Engineer: The target is an HTH lacI-type domain-containing protein from Bacteroidota, possibly just one domain of it.

Target sequence: MKYTTIIDIAQTLGISKSTVSRALRGDNQNVSKETKQKILAMAEKMGYTRNELAVNLRRQSTRTIGIVVPELQTPFYMNFIACAQQELNKEGYRIILAQSDENPDIELSNLQMFQDCRVEGILISVCHTKRNLEIYQRIIKKRHTYGIL

Starting antibody Fv: VH: EVQLQESGPSLVKPSQTLSLTCSVTGDSITSNLWSWIRKFPGNKLEYMGYITKSGRTYYHPSLKSRISITRDTSKNQYYLQLNSVTTEDTATYYCASGGLDVWGAGTTVTVSS VL: DIVLTQSPATLSVTPGDSVSLSCRASQSLYINLHWYQQKSHESPRLLIKYTTIRLSGIPSRFSGSGSGTDFTLSINSVETEDFGMYFCQQSPGRTYTFGGGTKLEIK

Analyst: Every structure and binding outcome here comes from computational prediction, not from measurement.

Engineer: Numbering each chain sequentially, what happens with L33→R in CDR1 and T52→I in CDR2 of the heavy chain (HC)?

Analyst: The modelled interface deteriorates. Neither this mutant nor the starting design settles into a reliable pose, so there are no contacts to explain why, and the two mutations cannot be judged separately. The starting design remains the template, the best so far, on which the next mutant is built.

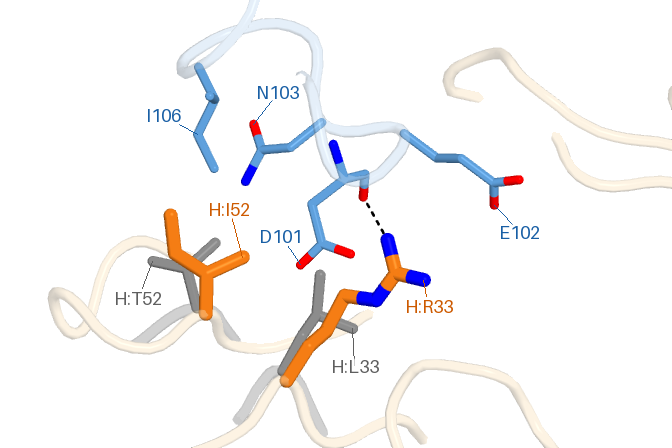
HC L33→R and T52→I near target D101, E102, N103 and I106, with the old binder laid onto the new pose, old side chains in gray, new ones in orange and target residues in blue. These views use one predicted model apiece and draw its polar contacts as dashes; only those that persist from model to model count as bonds in the text.

Engineer: What about S91→Q in CDR3 of the light chain (LC)?

Analyst: Here too the modelled interface deteriorates. Glutamine is longer than serine and needs more room, but with the placement uncertain before and after, I cannot tie the result to any contact. LC S91 stays.

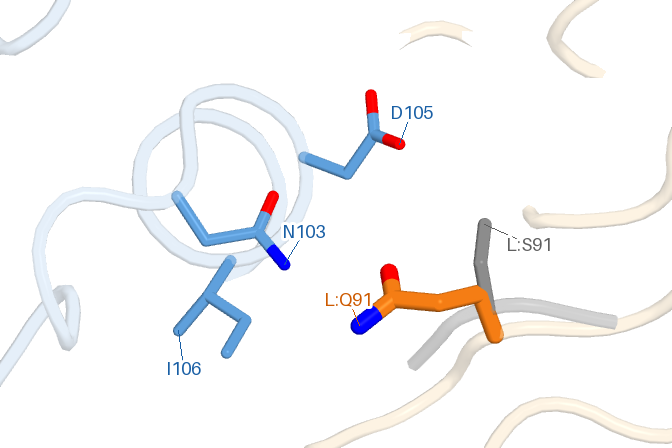
LC S91→Q with target N103, D105 and I106.

Engineer: How does HC N32→D in CDR1 fare together with HC K53→V in CDR2?

Analyst: The pair improves the modelled interface, and a defined pose emerges. HC D32 forms a salt bridge with target R131, while HC V53 only grazes target E102. Aspartate is about the size of asparagine but adds a negative charge suited to arginine. That is a plausible cause, though removing the lysine may matter too. This mutant becomes the template.

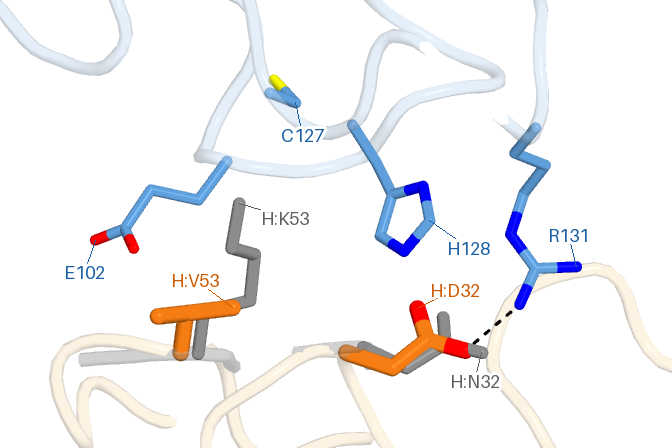
HC N32→D and K53→V with target E102, C127, H128 and R131.

Engineer: What does HC L33→K do on its own?

Analyst: It makes the modelled interface deteriorate sharply. The leucine rests against target N103, and with lysine there is no longer a trustworthy pose. Although acidic target residues lie nearby, this position seems to need a packing surface more than a flexible, charged chain. The template keeps its leucine.

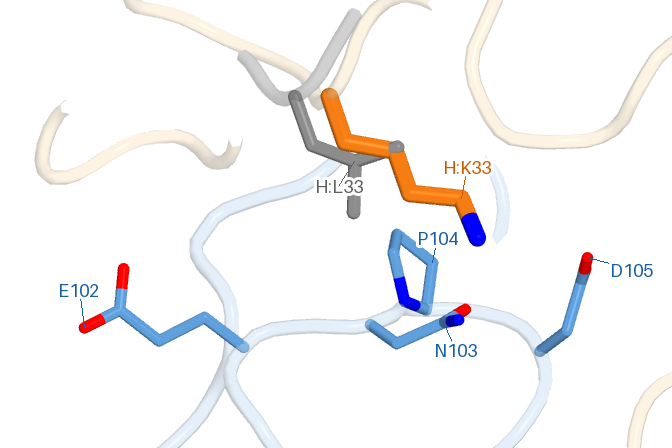
HC L33→K with target E102, N103, P104 and D105.

Engineer: And HC L33→W?

Analyst: With tryptophan, the modelled interface improves. The side chain still lies against target N103 and now reaches P104 as well, probably because a broad aromatic ring covers more of this surface. Nearby, HC D27 gains salt bridges to target K130 and R131, and HC D32 gains a hydrogen bond to target T129. Two hydrogen bonds go, from the HC S31 backbone to target H128 and from LC N32 to target Q112. HC W33 joins the template.

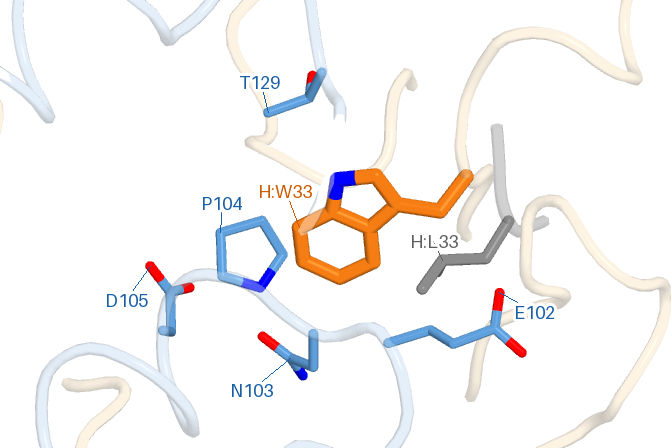
HC L33→W with target E102, N103, P104, D105 and T129.

Engineer: What comes of HC Y50→W, in CDR2?

Analyst: The modelled interface deteriorates. Tyrosine both packs against target N103 and hydrogen-bonds to it, whereas tryptophan keeps only the packing. LC K49 picks up a salt bridge to target D105, but HC D27 loses its bridge to target R131. I infer that the tyrosine hydroxyl does a job that a bigger ring cannot replace, so HC Y50 is retained.

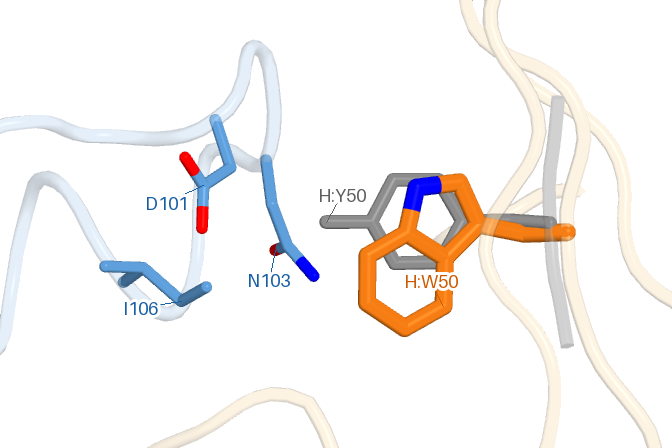
HC Y50→W with target D101, N103 and I106.

Engineer: Further along that loop, how about HC R56→W?

Analyst: The modelled interface deteriorates badly. Arginine lies against target E71, and the tryptophan mutant has no dependable pose. With target E71, D101 and E102 in the neighborhood, a long, positive side chain likely fits better than a rigid, neutral one. The arginine stays.

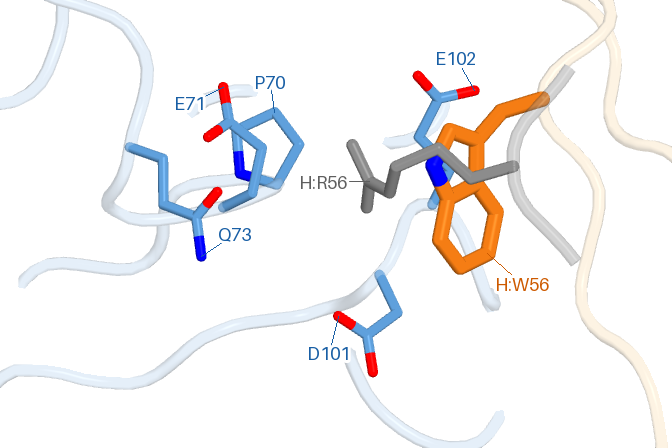
HC R56→W with target P70, E71, Q73, D101 and E102.

Engineer: Suppose HC S54→P in CDR2 is combined with HC S97→D in CDR3.

Analyst: The result is a large deterioration of the modelled interface. HC S54 hydrogen-bonds to target E102 through both backbone and side chain. Proline has neither an amide hydrogen nor a hydroxyl to donate, and merely rests there. HC T52 also loses its hydrogen bond to that glutamate, and HC Y58 its packing on target D101.

HC D97 packs and forms a salt bridge with target R131, which the serine hardly reaches, though HC D32 stops packing there. HC R56 gains a bridge to target D101, and LC N32 a hydrogen bond to target Q112. The lost bonds to target E102 may outweigh these gains, but neither mutation is isolated, and neither is kept.

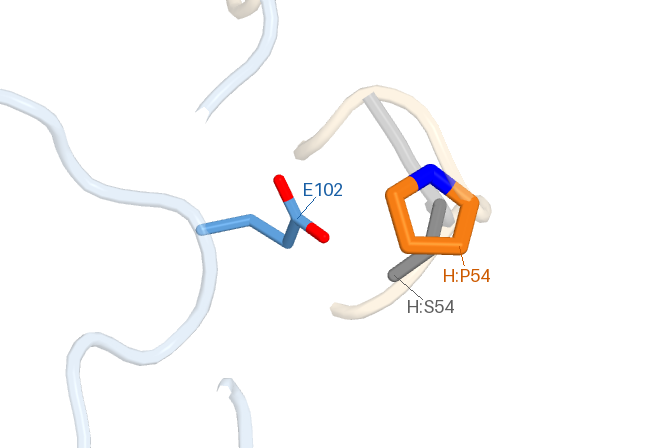
HC S54→P with target E102.

Engineer: What is the effect of HC D101→Y, in CDR3?

Analyst: The modelled interface is essentially unchanged. The aspartate packs against target R131 and forms a salt bridge with it. Tyrosine instead hydrogen-bonds to target N132 and lies against I135. LC I31 and N32 gain contacts with target Q112, and packing on target D105 passes from LC S91 to HC W33. It looks like an even trade, and the template keeps HC D101.

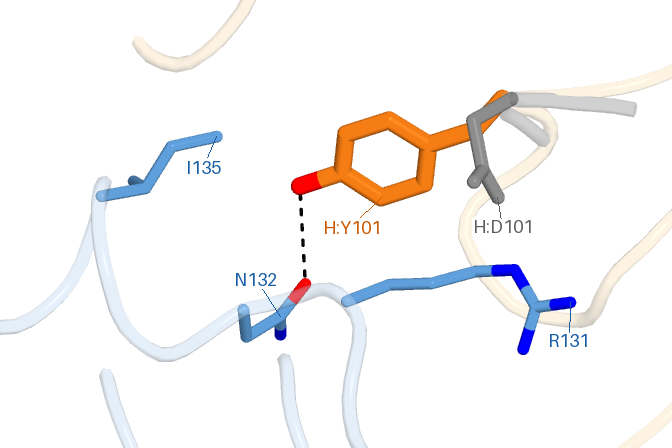
HC D101→Y with target R131, N132 and I135.

Engineer: How about HC T52→A, with LC L29→V in CDR1 and LC I53→Q in CDR2?

Analyst: Together they improve the modelled interface. The pose shifts: HC A52 still packs against target E102 but lacks the threonine's hydrogen bond, and LC Q53 gives up the isoleucine's contacts with target I135, R138 and I139. LC position 29 has no lasting contact with either side chain.

The HC S31 backbone and HC D32 now hydrogen-bond to target H128, and HC W33 extends onto target D105. HC D27 loses both salt bridges, and HC D32 its bond to target T129. Since the mutated residues only lose contacts, the benefit may lie in the new seating, with no single mutation shown to be responsible. All three enter the template.

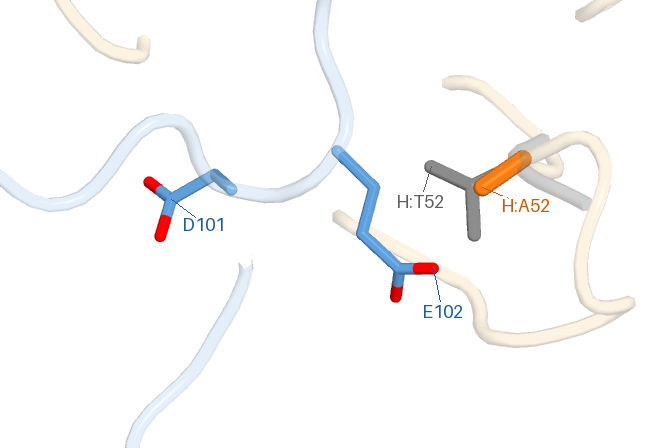
HC T52→A with target D101 and E102.

Engineer: What does LC P92→N, in CDR3, do?

Analyst: It leaves the modelled interface about where it was. Proline only brushes target S109, while asparagine makes a backbone hydrogen bond to it. LC N32, however, switches its own bond from target S109 to Q112. HC R56 gains a hydrogen bond to target Q73, but HC S31 lets go of target H128, and LC R94 stops packing on target D101. Gains and losses apparently cancel, and the proline stays.

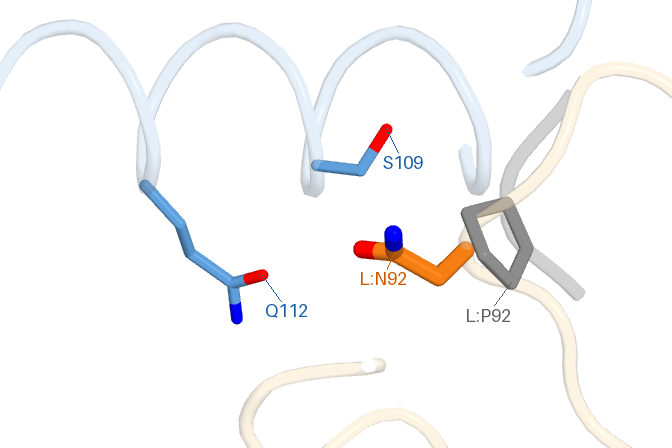
LC P92→N with target S109 and Q112.

Engineer: And LC Y50→H, in CDR2?

Analyst: There is no real change in the modelled interface. Histidine keeps the tyrosine's packing against target L108 but not its hydrogen bond to target D105. That aspartate also loses contact with LC S91 and Y96, and LC R94 stops packing on target D101. A new salt bridge from LC K49 to target D105 may compensate. The template is unchanged.

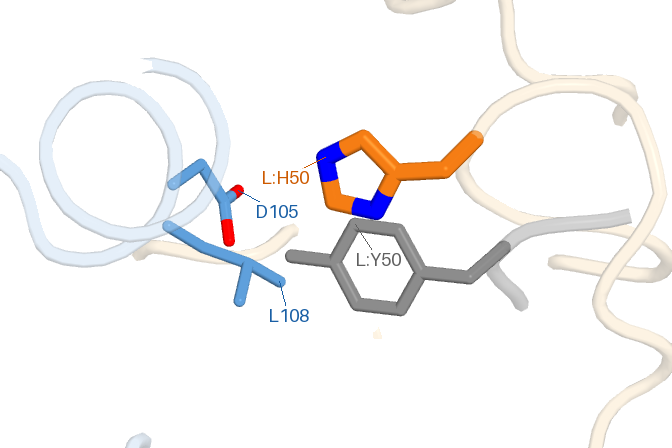
LC Y50→H with target D105 and L108.

Engineer: What about LC Y50→F?

Analyst: This time the modelled interface improves. Phenylalanine also drops the hydrogen bond, but packs against both target D105 and L108. As with histidine, the LC K49 salt bridge appears and the same LC S91, R94 and Y96 contacts go, so that exchange alone is unlikely to explain it. What differs is the wider packing, along with LC Y30 now lying against target M113 and hydrogen-bonding to its backbone. A nonpolar ring seems to suit this helix, and LC F50 is carried forward.

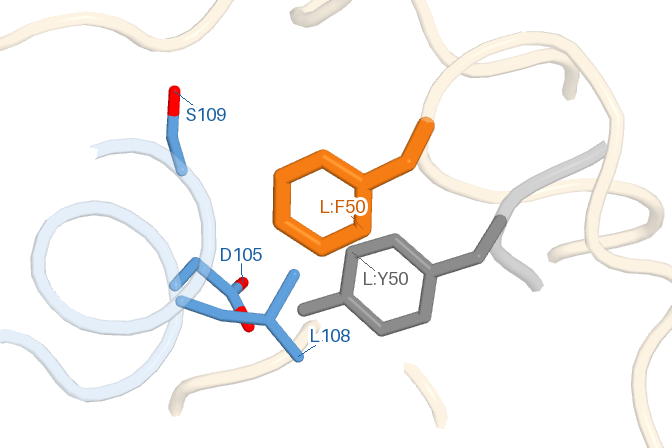
LC Y50→F with target D105, L108 and S109.

Engineer: Back on the other chain, how does HC Y50→D fare?

Analyst: The modelled interface deteriorates markedly. In this template the tyrosine hydrogen-bonds to the backbone of target D101 and packs against N103, whereas aspartate holds no stable contact. HC A52 and Y58 lose contacts with target E102, and HC Y58 with target D101. New links from HC R56 to target D101 and LC Y96 to target D105 do not make up for this. Aspartate is probably too short, and wrongly charged for an acidic loop. Given the tryptophan result, both ring and hydroxyl appear useful, and tyrosine stays.

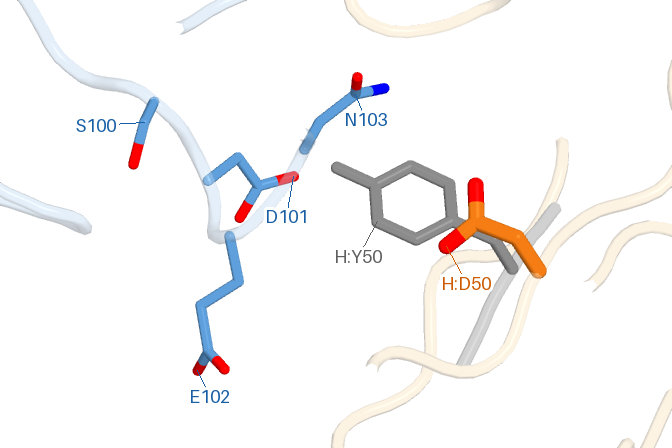
HC Y50→D with target S100, D101, E102 and N103.

Engineer: What if HC D32→N, HC A52→T and LC F50→Y are made together?

Analyst: These three reversions cause a steep deterioration in the modelled interface. HC N32 makes no steady contact, so the aspartate's packing and salt bridge with target R131 are gone. HC T52 regains its hydrogen bond to target E102, but HC R56 and Y58 lose contacts there. LC Y50 again hydrogen-bonds to target D105, and the LC S91, R94 and Y96 contacts return. Restored hydrogen bonds are evidently not enough. The lost charge pair is a reasonable suspect, though the causes cannot be separated, and the template stands.

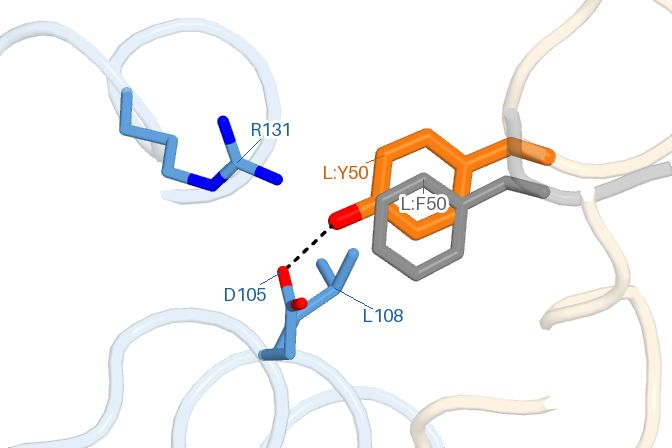
LC F50→Y with target D105, L108 and R131, the old binder laid onto the new pose.

Engineer: What happens with HC S31→H, HC W33→V and LC F50→R?

Analyst: The modelled interface deteriorates severely. HC H31 skims target H128, T129 and K130, where serine skims only T129. HC V33 retains just target P104 from the tryptophan's three partners, and LC R50 packs only on target L108, forming no salt bridge with D105. The LC K49 bridge also disappears, as do the contacts of LC Y30 with target M113 and LC I31 with target Q112. Losing two aromatic rings plausibly matters, but no single mutation can be blamed. None is adopted.

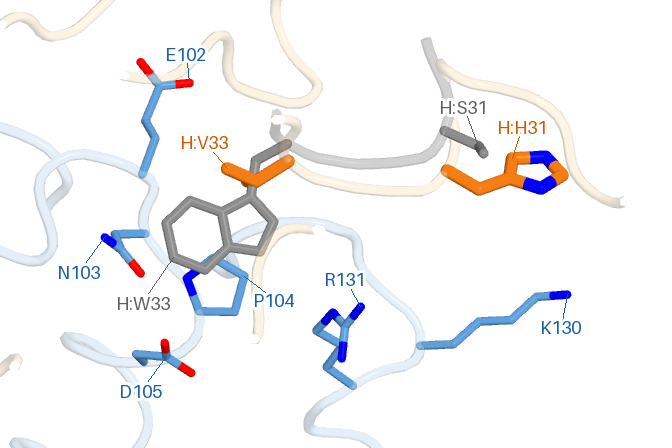
HC W33→V and S31→H with target E102, N103, P104, D105, K130 and R131.

Engineer: Which design is best overall?

Analyst: The current template, carrying HC N32→D, L33→W, T52→A and K53→V with LC L29→V, Y50→F and I53→Q. Its modelled interface improves greatly on the start, although confidence in that interface is only moderate.

Its sequence is: VH: EVQLQESGPSLVKPSQTLSLTCSVTGDSITSDWWSWIRKFPGNKLEYMGYIAVSGRTYYHPSLKSRISITRDTSKNQYYLQLNSVTTEDTATYYCASGGLDVWGAGTTVTVSS VL: DIVLTQSPATLSVTPGDSVSLSCRASQSVYINLHWYQQKSHESPRLLIKFTTQRLSGIPSRFSGSGSGTDFTLSINSVETEDFGMYFCQQSPGRTYTFGGGTKLEIK

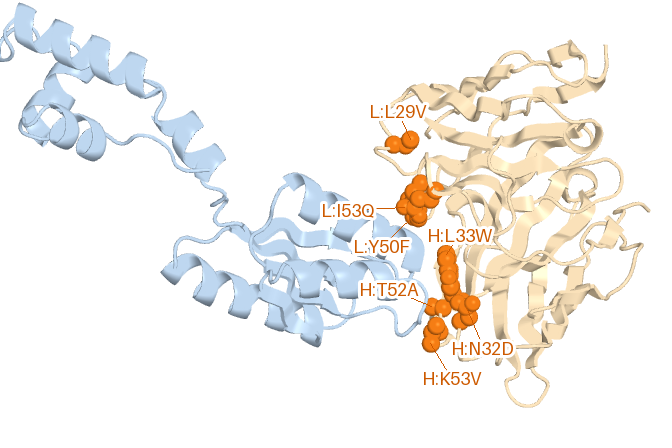
The whole final complex, with the target in pale blue, the binder in pale orange and side chains that differ from the start as orange spheres.

Engineer: So what does this target want from a binder?

Analyst: The predictions favor hydrogen-bond donors and positive charge facing target E71, D101 and E102, supplied by HC Y50, S54, R56 and Y58 and LC R94. They favor broad aromatic packing over target N103 to D105 from HC W33, and a nonpolar ring against target D105 and L108 from LC F50, with LC K49 providing the countercharge. Farther along that helix, LC Y30, I31 and N32 meet target residues from S109 to D116. Target R131 pairs with the acids HC D32 and D101, though tyrosine does about as well at the latter.

The predictions argue against lysine at HC 33, tryptophan or aspartate at HC 50, and tryptophan at HC 56. Proline at HC 54, valine at HC 33 and arginine at LC 50 are suspect, but appear only in combinations. An added hydrogen bond or salt bridge is no guarantee of improvement when neighboring contacts are lost along the way.